Mutations in a minibinder against a response regulator receiver domain

The target was a response regulator receiver domain-containing protein from Roseobacteraceae.

Target sequence: MNILLVEDNDIDVILFRRALKGSGHENALVRAHDGLEALDILKERHCETKIEDPFVILLDINMPRMNGHDFLEALRHEEGLRKSRVVVITTSDDPRDIDRAYERQACGYVVKPVGTSEMRETIDTLNRFWDICEAPKTSGDRSLDRI

Starting binder sequence: GIPIYLWLWDKYGRFVLRIFIFKEPYEPPRYYVRYPSGREIFFSSFDELYNYVRRVRDAERRQ

Here is the predicted structure of the unmutated complex.
Amino acid sequence: MNILLVEDNDIDVILFRRALKGSGHENALVRAHDGLEALDILKERHCETKIEDPFVILLDINMPRMNGHDFLEALRHEEGLRKSRVVVITTSDDPRDIDRAYERQACGYVVKPVGTSEMRETIDTLNRFWDICEAPKTSGDRSLDRI
Amino acid sequence: GIPIYLWLWDKYGRFVLRIFIFKEPYEPPRYYVRYPSGREIFFSSFDELYNYVRRVRDAERRQ
Repeated sequence: MNILLVEDNDIDVILFRRALKGSGHENALVRAHDGLEALDILKERHCETKIEDPFVILLDINMPRMNGHDFLEALRHEEGLRKSRVVVITTSDDPRDIDRAYERQACGYVVKPVGTSEMRETIDTLNRFWDICEAPKTSGDRSLDRI
Repeated sequence: GIPIYLWLWDKYGRFVLRIFIFKEPYEPPRYYVRYPSGREIFFSSFDELYNYVRRVRDAERRQ
């Protein structure tokens, strides 16, 4: 499973890379700095980086340029990307943020761990569930959305 | 550990159950699922939770 990490904070990216390396999982990691860069990568536009299938999006909703909820909303309206697997990973434990992720059919919501050990445990848990975390709809089920 | 919430969706995009994984440094871990009805099932280990959810997912894929 390839990972698209959408994260504006370089320190959190360093923490995640270190935890991933220490976990022994072989997930390829692509980092987008915000939702706009993530969309460019996913649409294969104006970007030196590419993400290969199969992939999961790890999304921080607390980002200054494009709020992660706005990114998730935009993703659900993009042809060919509506079924993308998204797990929110963010500092927010606000029930309203969790509910909004659910409403936009996220596969999961993770309140960010503080340290490398906790992040490694999170990565292990998510890797156990990648095959279970399916997209909520197929492309064929979306024909009515075009009317 | 920090709370992890996962949502299981069926092949039609309908919500099946929510998965709760709480691994706190100074508390016992909690593993359970919640159905739309509000019914909860608790598990004594991560593996029991995982195996249960996998069986539910496999049943939903056959429908």

All structures and binding outcomes described here were predicted from modeled complexes rather than measured.

The first design was Y12A+R61A. The binder's loop residue Tyr12 had grazed target Lys137, and its helical Arg61 had formed a salt bridge with target Glu134. Predicted binding was unchanged. Neither alanine kept a steady contact, which suggested that both original interactions were dispensable.

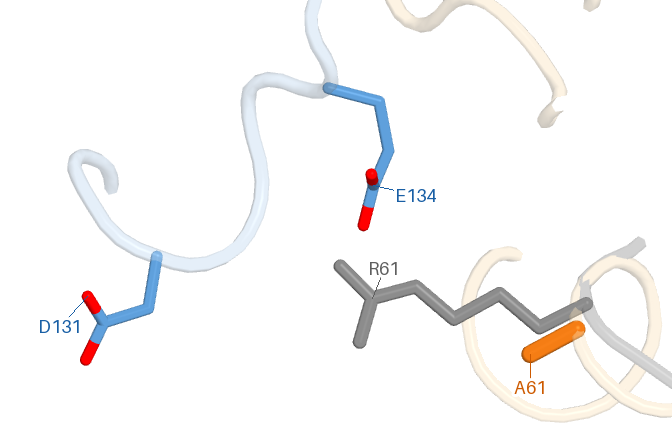
R61A near target Asp131 and Glu134, with the old side chain gray, the new one orange and target residues blue. These views use one predicted model apiece and draw its polar contacts as dashes; the description keeps to bonds found in a majority of the models.

K11L+F46W altered the binder's loop residue Lys11, which had brushed target Lys137, and helical Phe46, which had rested against target Thr125, Arg128 and Phe129. The pair was predicted to be neutral and was not kept. Leu11 skimmed target Lys83, and Trp46 retained Thr125 and Arg128 but not Phe129, so the larger ring brought no evident gain.

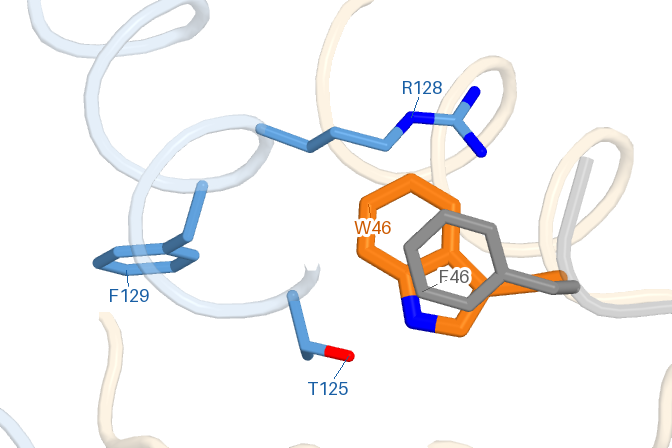
F46W with target Thr125, Arg128 and Phe129.

In G1S+Y50F, binder Gly1 had lain lightly against target Glu118, and helical Tyr50 against target Arg128, Phe129 and Ile132. This design ranked better and became the best design so far. Ser1 made no steady contact, while Phe50 kept the tyrosine's partners in a shifted pose. Removing the hydroxyl may have suited this largely nonpolar patch, although neither mutation was tested alone.

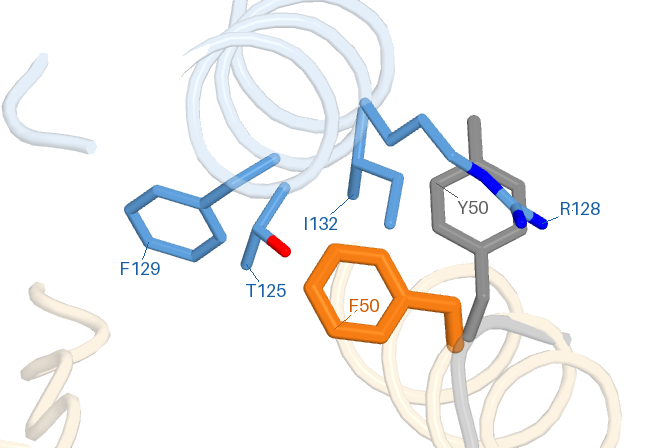
Y50F with target Thr125, Arg128, Phe129 and Ile132.

I21L changed a residue in the binder's second strand that now only grazed target Thr125. It ranked about the same as the best design so far and was set aside. Leucine made the same marginal contact, consistent with a conservative exchange at the rim.

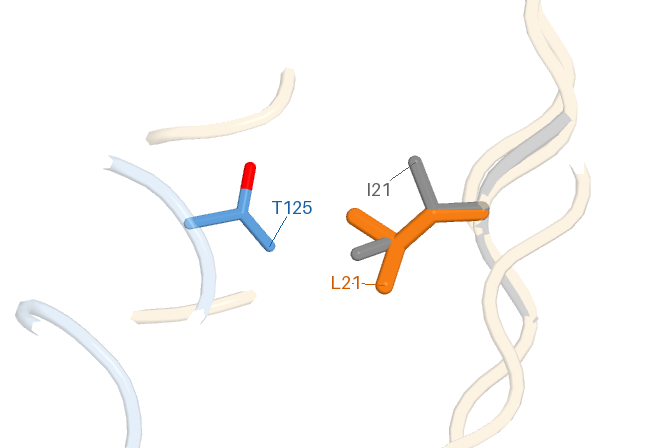
I21L beside target Thr125.

I2R+I4Y fell in the binder's first strand, where Ile2 had contacted target Pro113 and Glu118, and Ile4 had nestled against target Val110, Thr122 and Thr125. The calculation disfavored it. Arg2 reached target Val111, and Tyr4 hydrogen-bonded to Thr122 but left Val110. The binder moved, and its Pro3 lost the backbone hydrogen bond to Val111. The bulkier, more polar side chains probably disturbed the pairing between binder and target strands.

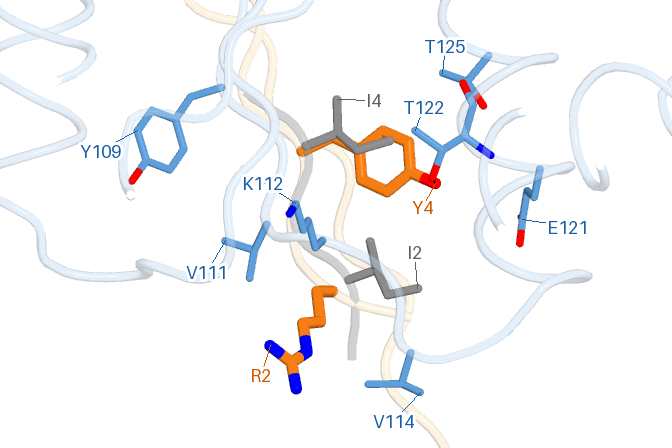
I4Y and I2R near target Tyr109, Val111, Glu121, Thr122 and Thr125.

Farther along that strand came L8F+W9Y. Binder Leu8 had brushed target Cys133, while Trp9 had lain against target Tyr102, Gln105 and Cys107 and hydrogen-bonded to the Ala106 backbone. Predicted binding was reduced. Phe8 engaged Cys133 more fully, but Tyr9 preserved only the hydrogen bond. Losing the broad indole surface was a plausible cause, though the phenylalanine could also have contributed.

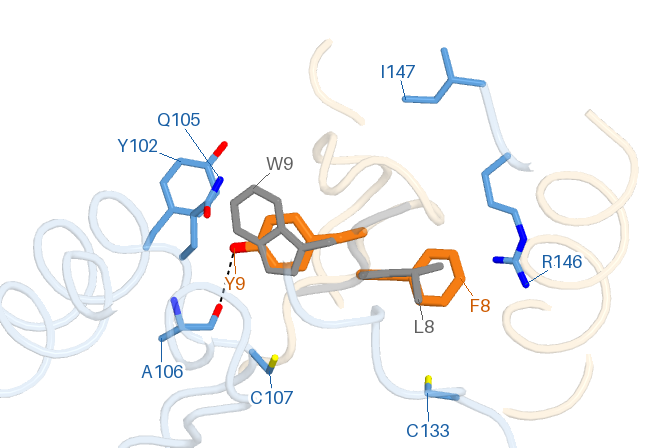
W9Y and L8F near target Tyr102, Gln105, Ala106, Cys107 and Cys133.

K11H returned to the binder loop, where Lys11 now made glancing contact with target Asp145. The mutation was predicted to be neutral and was not retained. His11 only skimmed target Ser143 and Asp145, again suggesting that little depended on this position.

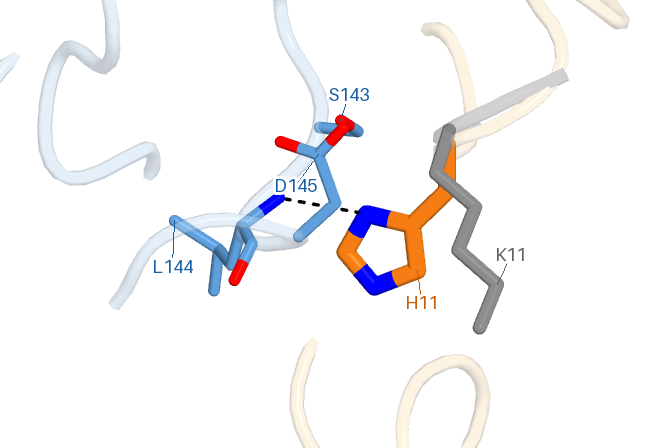
K11H near target Ser143, Leu144 and Asp145.

L6V+F15H replaced the binder's first-strand Leu6, which had leaned on target Phe129, and its loop residue Phe15, which had met target Tyr102. The design ranked far worse. No reliable binding arrangement emerged, so there were no new contacts to interpret. Shortening one hydrophobic side chain and making another polar may have weakened both patches at once.

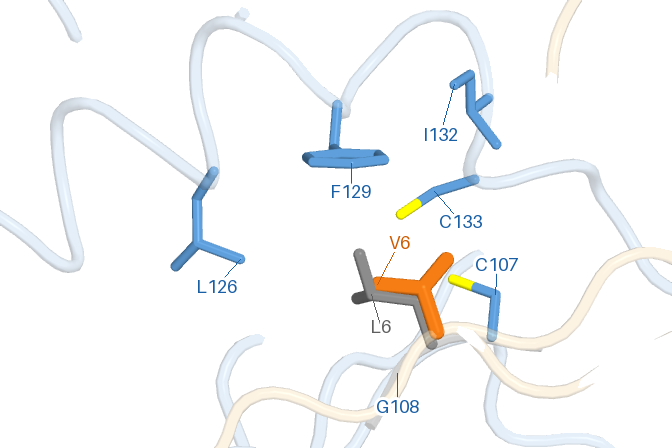
L6V with target Cys107, Gly108, Leu126, Phe129, Ile132 and Cys133.

G13L put a side chain on a binder loop glycine that had lightly touched target Gln105. The result was expected to be a weaker binder. Leu13 found no steady partner, and nearby binder Phe15 lost target Tyr102. The loop may need a backbone conformation that glycine adopts more easily.

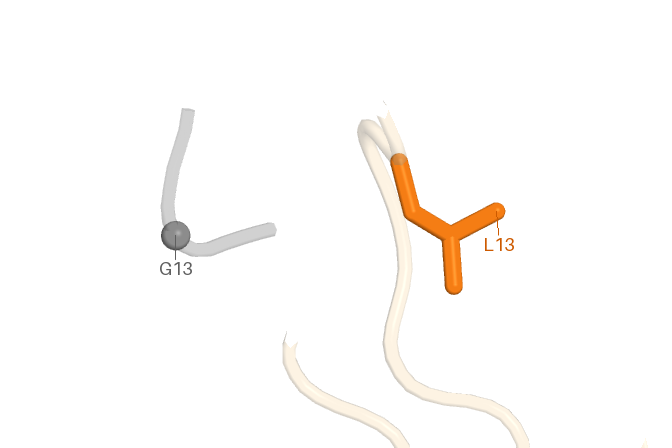
G13L, with the old binder laid onto the new pose and no target residue close enough to draw.

W7M changed the middle of the binder's first strand. Trp7 had spread across target Ile98, Tyr102, Ala106, Cys107, Gly108 and Tyr109, with a backbone hydrogen bond to Cys107. Predicted binding was greatly reduced. Met7 kept that bond, but its side chain reached only Tyr102. The binder shifted, and its Trp9 lost target Tyr102 and Ala106. A slim, flexible chain apparently could not fill the space occupied by the flat indole, despite being hydrophobic.

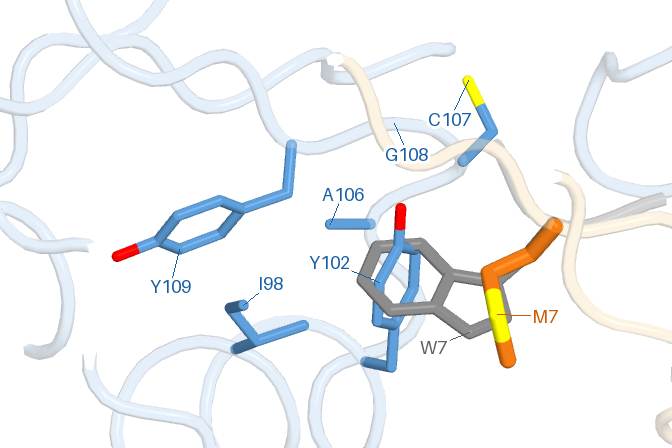
W7M with target Ile98, Tyr102, Ala106, Cys107, Gly108 and Tyr109.

L6V was then tried alone, shortening the binder leucine that had contacted target Phe129. It ranked worse. Val6 fell short of Phe129 and merely brushed target Cys107, Gly108 and Cys133, so leucine's reach seemed to matter. The penalty was smaller than for L6V+F15H, implying that F15H had added to that loss.

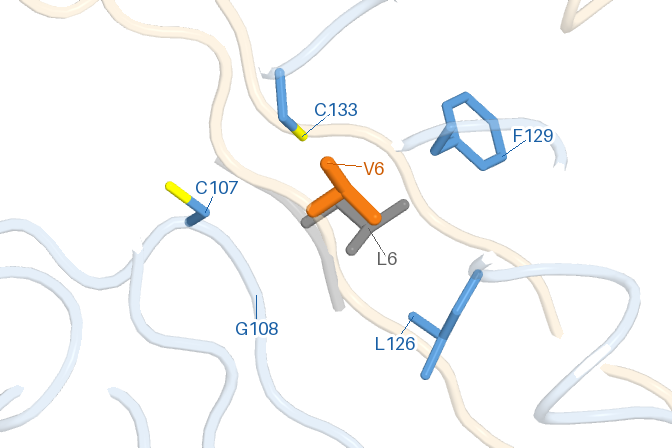
L6V with target Cys107, Gly108, Leu126, Phe129 and Cys133.

P3Q replaced the binder's first-strand Pro3, which had rested against target Val111 and shared a backbone hydrogen bond with it. The calculation favored this mutation, making G1S+P3Q+Y50F the best design so far. Gln3 kept both interactions. Nearby, binder Ser1 gained a backbone hydrogen bond to target Glu118, and binder Ile2 and Lys23 reached target Glu121, while Ile2 left Pro113. Removing proline's backbone constraint may have let the end of the strand settle better.

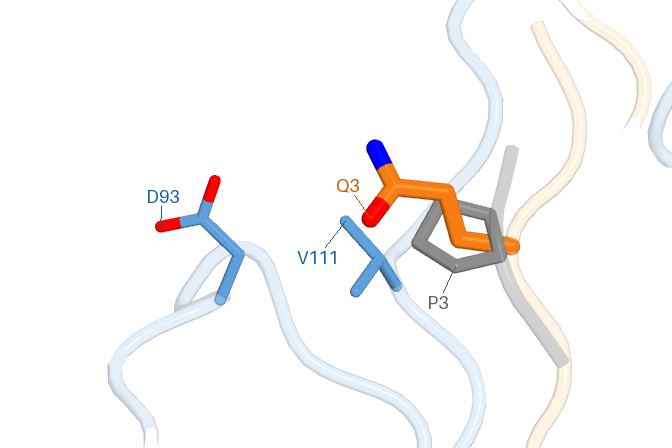
P3Q with target Asp93 and Val111.

W7R+G13D introduced charges at binder Trp7, which had covered the target surface around Ile98, Tyr102 and Tyr109, and at Gly13, whose backbone now hydrogen-bonded to target Gln105. The pair was predicted to be strongly deleterious. Arg7 retained only Tyr102 and lost the backbone bond to target Cys107, while Asp13 just grazed target Lys83. Binder Trp9 lost its contacts too. Arginine probably suited this largely nonpolar site poorly, though replacing the glycine may also have hurt.

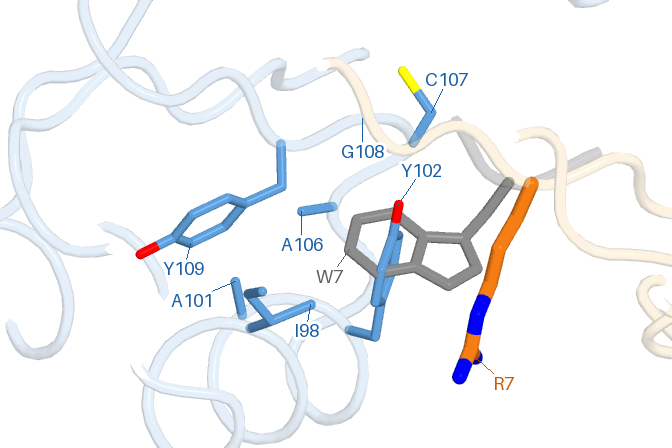
W7R with target Ile98, Ala101, Tyr102, Cys107 and Tyr109.

Q3R+W7R combined the same replacement of the broadly packed binder Trp7 with a change at Gln3, the partner of target Val111. This design was expected to be a much weaker binder. Arg3 kept Val111 and added a salt bridge to target Asp93. Arg7 held the Cys107 backbone bond but otherwise met only Tyr102, and binder Trp9 again came away as the pose changed. Every design lacking Trp7 had fared very poorly, pointing to the missing indole as the likely cause.

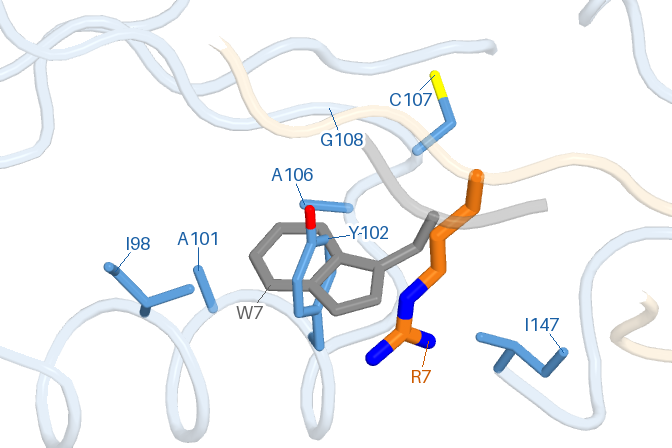
W7R with target Ile98, Ala101, Tyr102, Ala106 and Cys107.

D58Q removed a charge from the binder helix, where Asp58 had no steady target contact. Predicted binding was unchanged, and the mutation was not kept. Gln58 also stayed clear of the target, and small rearrangements elsewhere made no apparent difference.

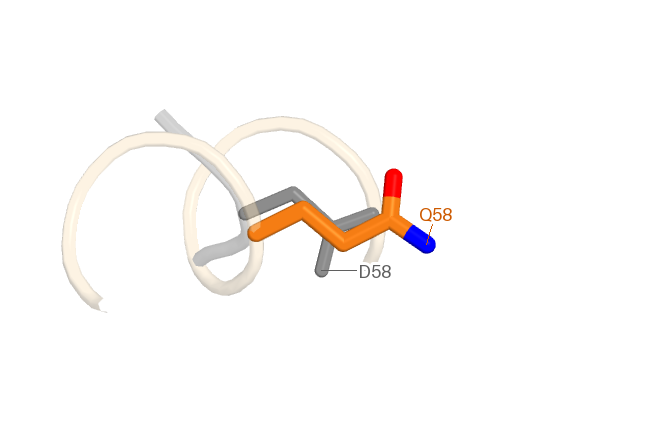
D58Q, with no target residue close enough to draw.

I19R altered the binder's second strand, where Ile19 had sat against target Phe129. It ranked far worse. The calculation gave no trustworthy placement of the binder, leaving the reason uncertain. Burying a charge beside Phe129 would be costly, and might also have disturbed the binder's own packing.

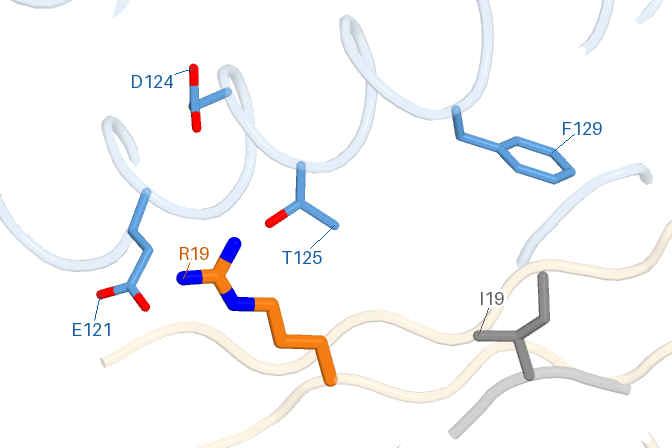
I19R laid onto the earlier design's pose, with target Glu121, Asp124, Thr125 and Phe129.

The best design overall was G1S+P3Q+Y50F, which ranked far better than the start and had a confidently predicted interface.

Final binder sequence: SIQIYLWLWDKYGRFVLRIFIFKEPYEPPRYYVRYPSGREIFFSSFDELFNYVRRVRDAERRQ

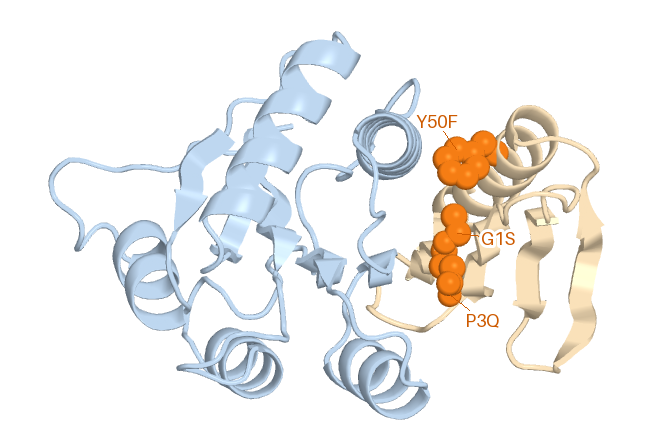
The final complex, with the target pale blue, the binder pale orange and side chains that differ from the start as orange spheres.

For this target, the predictions favored a binder strand paired through its backbone with target Cys107, Tyr109 and Val111, with hydrophobic side chains on both faces. On one face, binder Trp7 covered the site around target Ile98 and Tyr102, supported by aromatic Tyr5, Trp9 and Phe15. On the other, aliphatic binder Ile4 met target Val110, Thr122 and Thr125, while Leu6 and Ile19 met Phe129. The binder helix added Phe50 against target Arg128, Phe129 and Ile132. Glutamine was preferred to proline at binder position 3, and glycine was best retained at 13.

The calculations argued against smaller or charged replacements for the central hydrophobic residues, and against bulky polar residues at binder positions 2 and 4 together. New hydrogen bonds or salt bridges did not offset lost packing and strand pairing, while the changes tried at peripheral binder positions 11, 12, 21, 58 and 61 made little predicted difference.